Designing a minibinder for a histidine kinase from Halobacteria

Our target was a histidine kinase from Halobacteria, possibly just one domain of it.

The target's sequence: MEDIFVARVMSTDVYTVAPDTLVEDAAGEMLDNGIGSVVVVDDNNRLEGILTTTDFVRIVAERKPKDQTPVSTYMSTDVVTAGAQDTIRDAADVMVERGFHHIPVVDEDEGVIGMVSTSDLAGYVSRVQSPSPE

The starting binder: QRKKRRRRKRKRKLKRLKQRLRRIYFLQRKYDPGGNYGEFNEKDFPDDPSPEYLKKLEKEVKRKEALLKKILDQ

Modelled complex:
Amino acid sequence: MEDIFVARVMSTDVYTVAPDTLVEDAAGEMLDNGIGSVVVVDDNNRLEGILTTTDFVRIVAERKPKDQTPVSTYMSTDVVTAGAQDTIRDAADVMVERGFHHIPVVDEDEGVIGMVSTSDLAGYVSRVQSPSPE
Amino acid sequence: QRKKRRRRKRKRKLKRLKQRLRRIYFLQRKYDPGGNYGEFNEKDFPDDPSPEYLKKLEKEVKRKEALLKKILDQ
């Protein structure tokens, strides 16, 4: 069984915002770019949390002023991450066990370096599994 | 007002492409330290990018990411 690392399949196109970014601005970014989540990072690109479209259900229900409420108030801070040299099998297992479609990829020196998704894994498996079998 | 909104969108797209490029350069150096890659410099980018500039930059970022993935296949 070949070890394929997360860095090979991950995307470097990760949307990050600062913790003091307002939830309405984060929502605008999600809508404008057709994305379902943003990763929250500090000034050193260190992971602080993740905010998803699902979090906006709670934001609306709690009636917080969306033009005064920072993403840090509603972001999830218990974020499962992967390293660049983790195997894609281990990443896939975590995604299945925890029900995540995306997990950030982090480096101890650089911070957030990418994002790996179930679609990235499926795309890799499809490419490897679909040589011309006849 | 549409011009200001479009300019803000271009600036946000530039910011995203710069971050993507920074990550690519970091990974290239980490996983192919013997290669001769450029250095990411924040100051090499315009403050108010044109749509044409963004198209060229995005094409270059995609090319560099494809090269990175080849390095990682080795």

Every structure and every effect on binding here was predicted by computer, and none was measured.

We began with Y to F at position 31, in the binder's first helix, which left the predicted hold on the target tighter. Tyrosine had rested against the target's Q85 alone, whereas phenylalanine also reached F5, A7 and A84. The binder's K30 now touched that same glutamine. Removing the hydroxyl probably let the ring settle into a largely nonpolar patch. This design became the incumbent, the best so far and the basis for the next step.

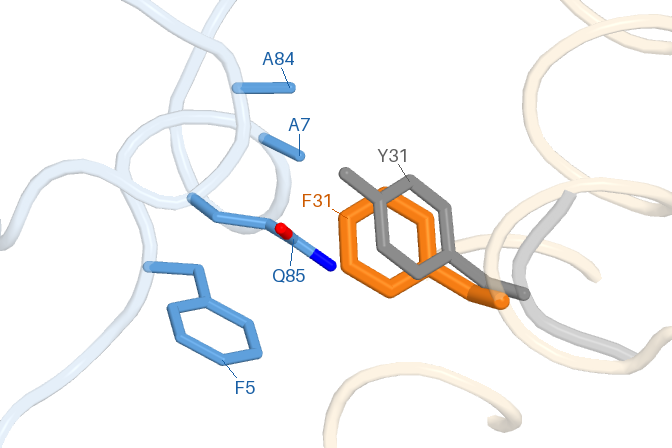
Y to F at position 31, with the old side chain gray, the new one orange, and target residues F5, A7, A84 and Q85 blue. The close-ups each come from a single predicted structure, whose polar contacts are dashed; the text counts only contacts that most of the models share.

When step two introduced R to E at position 23, in the first helix, predicted binding weakened sharply. Arginine had donated hydrogen bonds to the target's backbone at T12 and V14 and lain against I113. The variant could not be placed reliably. Glutamate is shorter and cannot donate those bonds, which is a likely explanation.

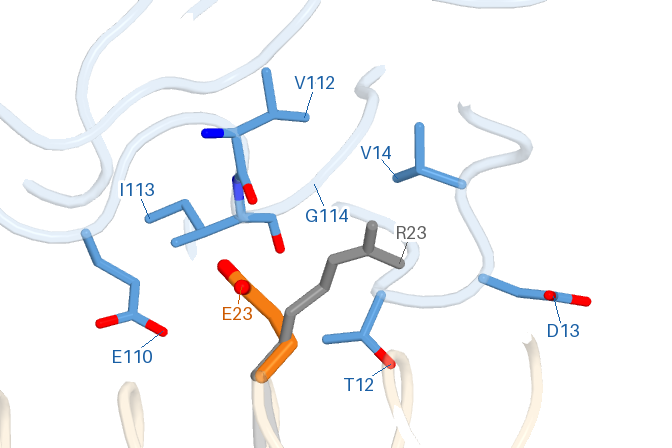
R to E at position 23, overlaid on the earlier pose, with target residues including T12, V14 and I113.

In step three, the binder with F to N at position 26 and L to E at position 72 was predicted to fall far short of the incumbent. F26, in the first helix, had covered the target's D107, E110 and I113, while L72, in the second, had met its A7 and R8. No convincing complex emerged. Polar replacements may have spoiled the packing at either site.

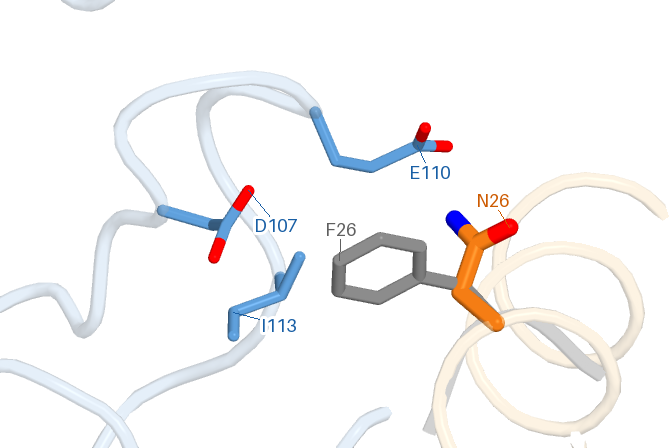
F to N at position 26, overlaid on the earlier pose, with target residues D107, E110 and I113.

Once step four made R to Y at position 20 and E to Y at position 65, modelled recognition of the target deteriorated greatly. The original residues had hydrogen-bonded to the target's T12 from different helices, and the arginine had also formed a salt bridge with its D13. The new arrangement was uncertain, but bulky rings may have crowded this loop.

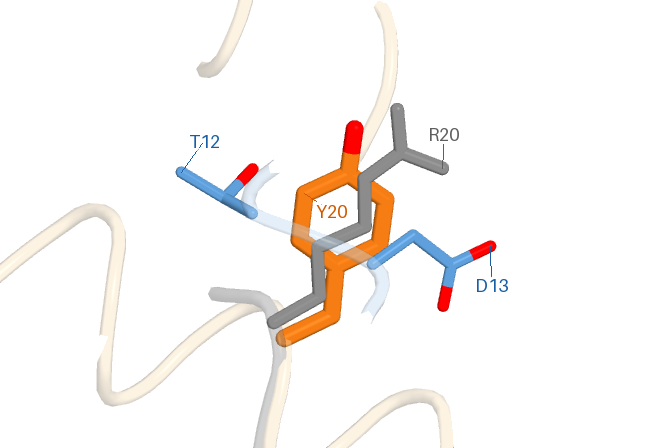
R to Y at position 20, beside target residues T12 and D13.

Step five, R to K at position 20 with L to M at position 72, left the predicted hold much looser. Lysine kept the salt bridge to the target's D13 but lost the hydrogen bond to T12, and methionine met the target's A7 and R8 as leucine had. Nearby, the binder's R16 gave up its bonds to the target's D13 and Y15 for a salt bridge with E29. This step alone could not divide the blame.

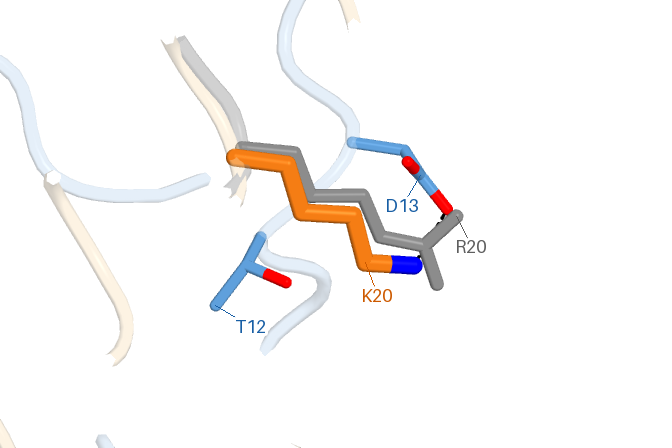
R to K at position 20, beside target residues T12 and D13.

When step six introduced R to F at position 23, L to I at position 27 and E to H at position 65, computed binding fell steeply. In the incumbent, R23 and E65 had bonded to the target's backbone around T12, and L27, in the first helix, had leaned on the target's M10. With no dependable structure for the variant, we could only suspect that phenylalanine's inability to make arginine's hydrogen bonds contributed.

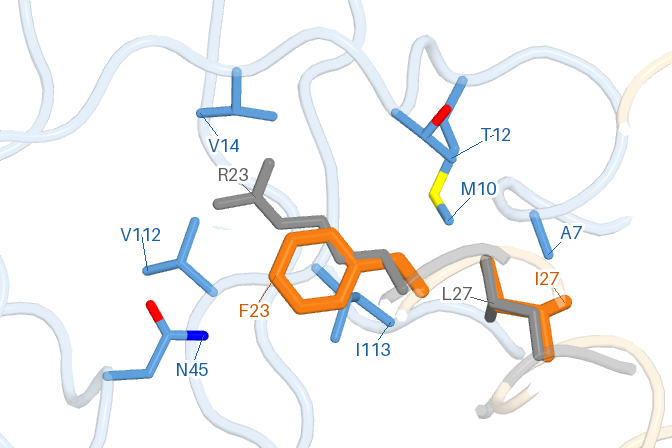
R to F at position 23 and L to I at position 27, with target residues including M10, T12, V14 and I113.

In step seven, the binder with R to V at position 12, E to V at position 65 and K to M at position 69 underperformed the incumbent in the prediction. Position 12, in the first helix, lost its salt bridge to the target's E29, and position 65 now only grazed the target's T12. Methionine, in the second helix, still touched the target's R8 but lacked lysine's hydrogen bonds to the backbone of A7, R8 and M10. Nonpolar contact apparently did not repay the polar bonds lost.

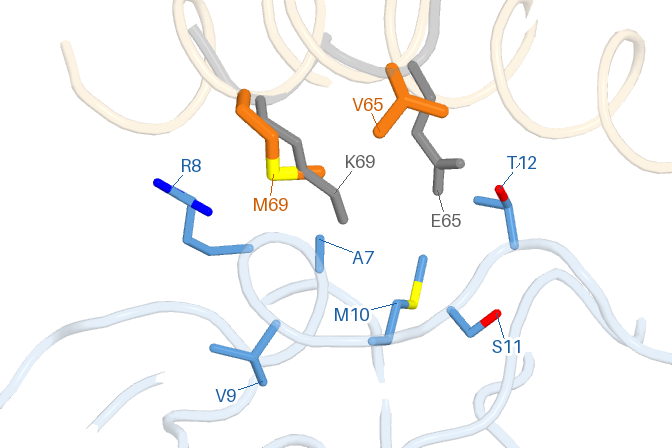
K to M at position 69 and E to V at position 65, along target residues A7 to T12.

With L to K at position 67 made in step eight, predicted recognition continued essentially unaltered. Neither side chain at this second-helix position kept a steady contact with the target, which probably explains why a new charge mattered so little. We stayed with the incumbent.

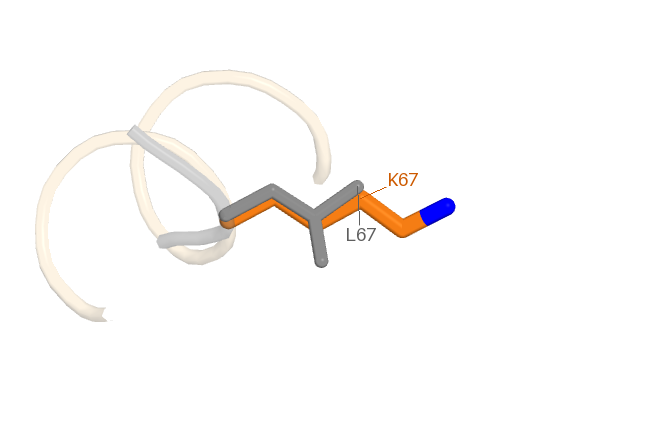
L to K at position 67, with no target residue close enough to draw.

Step nine combined R to E at position 12, R to L at position 22 and L to E at position 27, and left the modelled hold far looser. These first-helix arginines had paired with the target's E29 and E110 respectively, and the leucine had met its M10. The variant found no trustworthy placement. Taking away positive charges and adding negative ones plausibly suited this acidic surface poorly.

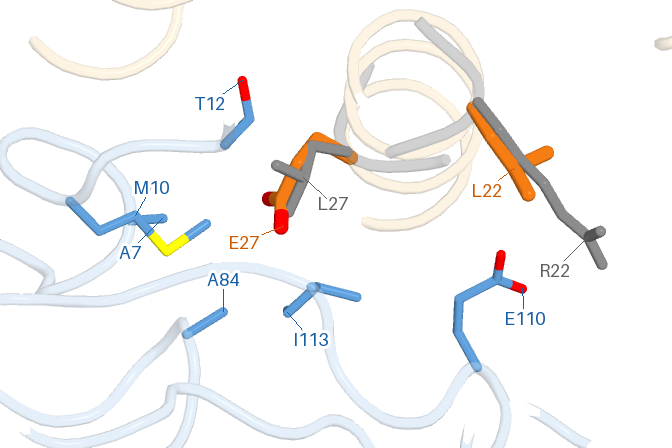
L to E at position 27 and R to L at position 22, overlaid on the earlier pose, with target residues including M10 and E110.

When step ten brought in I to L at position 24, L to M at position 27 and K to Y at position 30, predicted binding weakened greatly. Along the first helix, the old residues had touched the target's T12, M10 and Q85 respectively, and the lysine had formed a salt bridge with its D107. The new contacts were too uncertain to read. Either the lost charge or the altered nonpolar shapes could have been responsible.

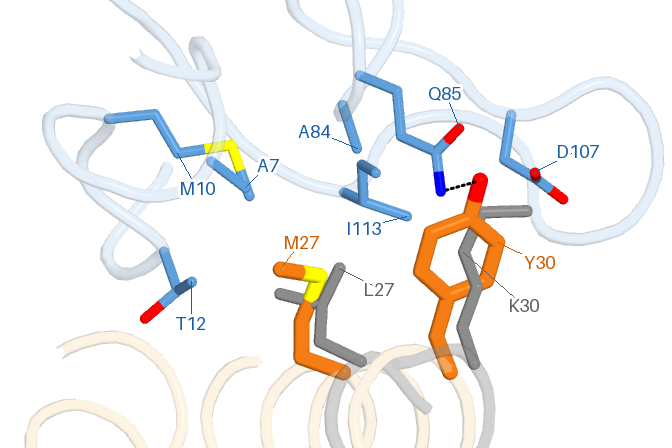
L to M at position 27 and K to Y at position 30, with target residues including M10, Q85 and D107.

In step eleven, the binder with only L to R at position 27 was predicted to bind far less well than the incumbent. Leucine had made a nonpolar contact with the target's M10, and with arginine the complex was no longer well defined. This spot seemed to have little tolerance for a long, charged side chain, which is costly to bury.

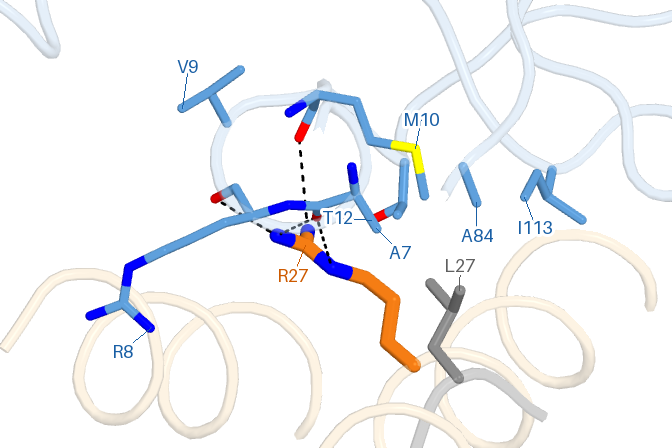
L to R at position 27, with target residues including A7, M10, A84 and I113.

Once step twelve made R to N at position 12, R to Q at position 23 and K to Y at position 69, computed recognition deteriorated severely. The old residues had supplied the salt bridge to the target's E29 and hydrogen bonds to its backbone between A7 and V14. No reliable binding geometry was found. All the replacements can form hydrogen bonds, so reach, shape or positive charge probably mattered too.

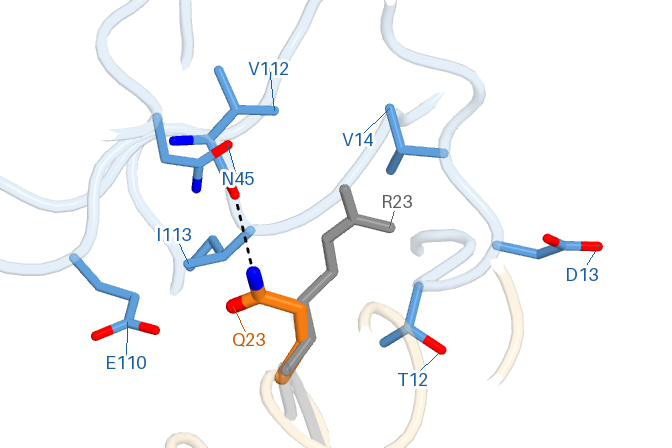
R to Q at position 23, with target residues including T12, V14 and I113.

Step thirteen, F to L at position 31 with K to D at position 69, left the expected hold much weaker. The ring had occupied the patch by the target's F5 and A84, and the lysine had bonded to the target's backbone around R8. We had no credible structure to inspect, but leucine might cover that patch less fully, and aspartate cannot donate hydrogen bonds to backbone carbonyls.

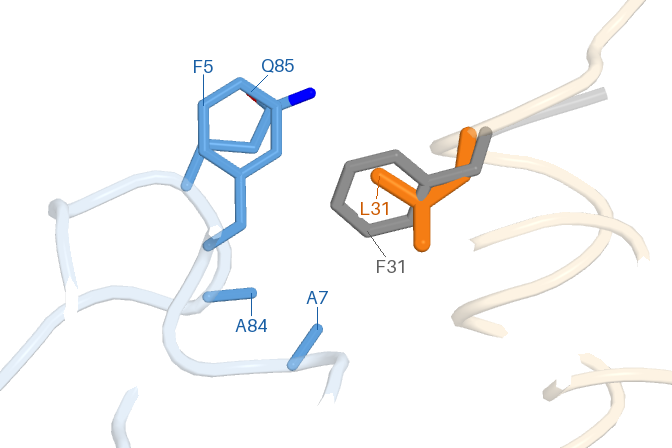
F to L at position 31, with target residues F5, A7, A84 and Q85.

When step fourteen introduced R to A at position 23, I to V at position 24 and L to F at position 72, predicted binding dropped a long way. Alanine still touched the target's T12 and I113, but the backbone hydrogen bonds were gone. Valine made no lasting contact, and phenylalanine met the target's A7 without R8. The binder's R20 also lost its bonds to the target's T12 and D13, suggesting that the grip on this loop had slackened more widely.

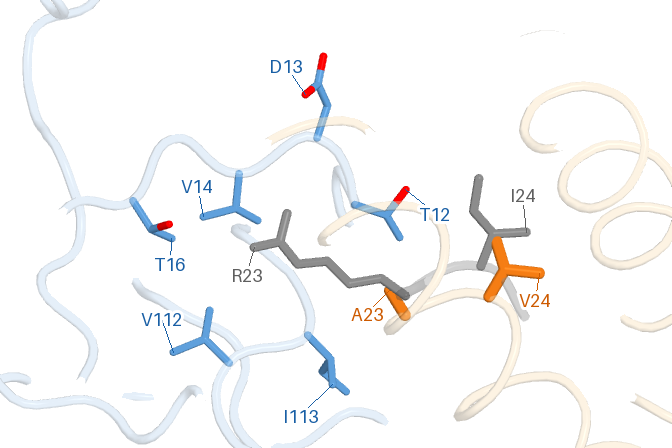
R to A at position 23 and I to V at position 24, with target residues including T12, D13, V14 and I113.

In step fifteen, the binder with R to K at position 20 alone was predicted to underperform the incumbent. As in step five, the salt bridge to the target's D13 survived and the hydrogen bond to T12 did not. The binder's R16 again switched partners, and its I24 lost touch with the target. Charge alone therefore seemed insufficient here. The setback was smaller than in step five, implying that methionine at position 72 had added a cost there.

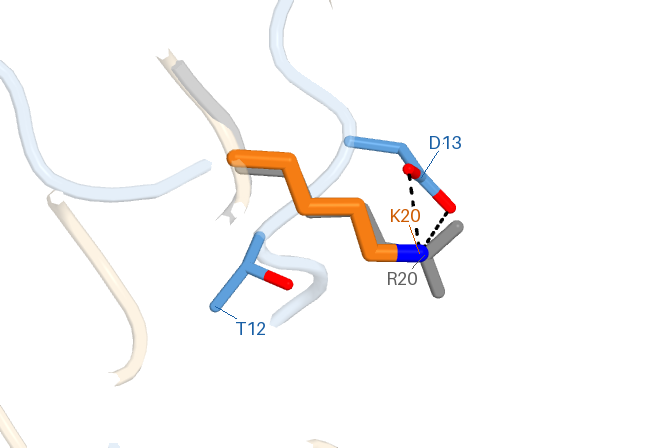
R to K at position 20, with target residues T12 and D13.

Once step sixteen made R to Q at position 20, E to D at position 65 and K to R at position 69, predicted recognition improved. Glutamine gave up the salt bridge to the target's D13 but kept the hydrogen bond to T12, hinting that this bond mattered more than the charge. Aspartate still bonded to the target's T12, though no longer to its backbone, and arginine preserved the bonds to the target's backbone at A7, R8 and M10.

Elsewhere, the binder's K9 gained a salt bridge to the target's D32, while its R16 and R23 lost hydrogen bonds to the target's N33 and V14 respectively. No single replacement could take the credit, and all three passed into the new incumbent.

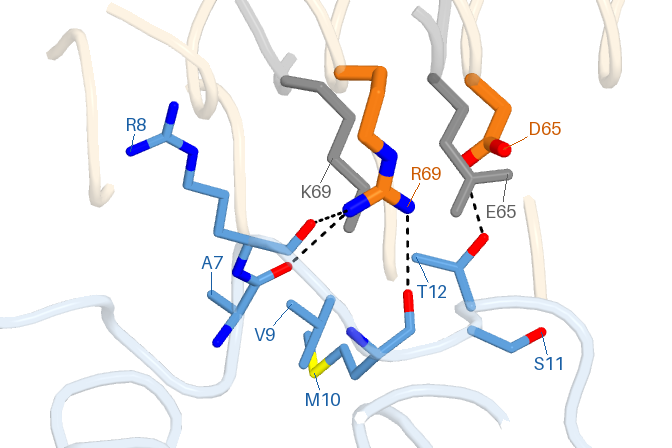
K to R at position 69 and E to D at position 65, along target residues A7 to T12.

Step seventeen, Q to S at position 1 with Q to M at position 28, left the predicted hold tighter than the new incumbent's. Neither position, one at the chain's tip and one in the first helix, touched the target steadily before or after, and the binder's K30 lost its contact with the target's Q85. The contacts did not explain the gain. Both replacements were kept.

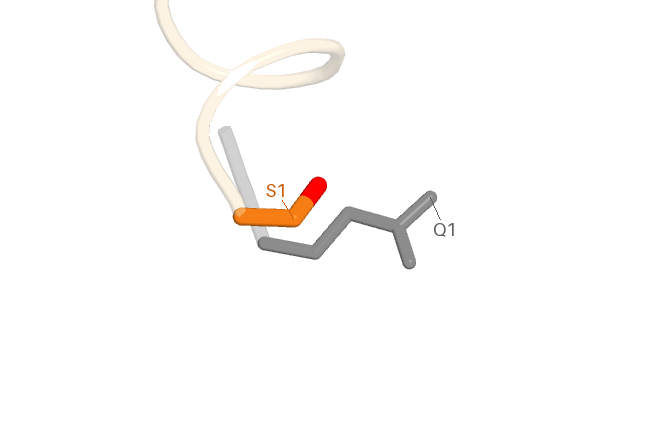
Q to S at position 1, with no target residue close enough to draw.

That gave us the best design overall, carrying S1, Q20, M28, F31, D65 and R69. Its interface was modelled with confidence, and it was predicted to bind far better than the starting binder.

Its sequence: SRKKRRRRKRKRKLKRLKQQLRRIYFLMRKFDPGGNYGEFNEKDFPDDPSPEYLKKLEKEVKRKDALLRKILDQ

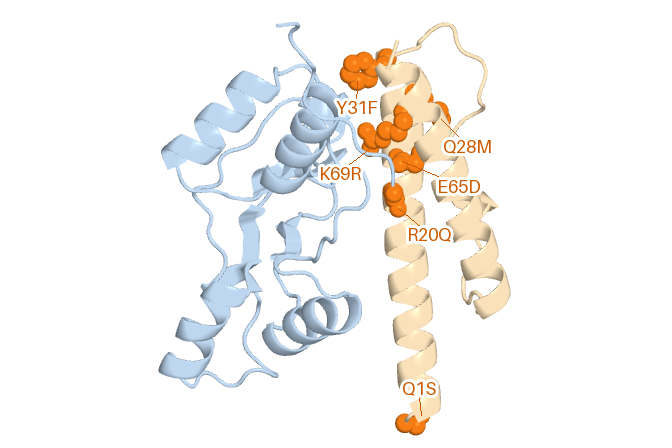
The final complex, with the target pale blue, the binder pale orange, and side chains that differ from the start as orange spheres.

So what did this target want from a binder? The predictions favored hydrogen bonds to the stretch from its A7 to V14. Long, positive donors at binder positions 23 and 69, both arginine in the end, reached the backbone, while the binder's Q20 and D65 bonded to the target's T12. They also favored nonpolar packing, with the binder's F31 in the patch by the target's F5 and A84, L27 on the target's M10, F26 by its I113, I24 on its T12, and L72 on its A7 and R8. Around these, positive side chains at binder positions 9, 12, 16, 22 and 30 met the target's acidic residues.

The clearest things to avoid, each tested alone, were glutamate at position 23, arginine at position 27 and, less severely, lysine at position 20 and tyrosine at position 31. Most other preferences rested on combined replacements and were less certain, but the predictions generally went against designs that made the packing residues polar or put aromatic rings in place of the hydrogen-bonding ones.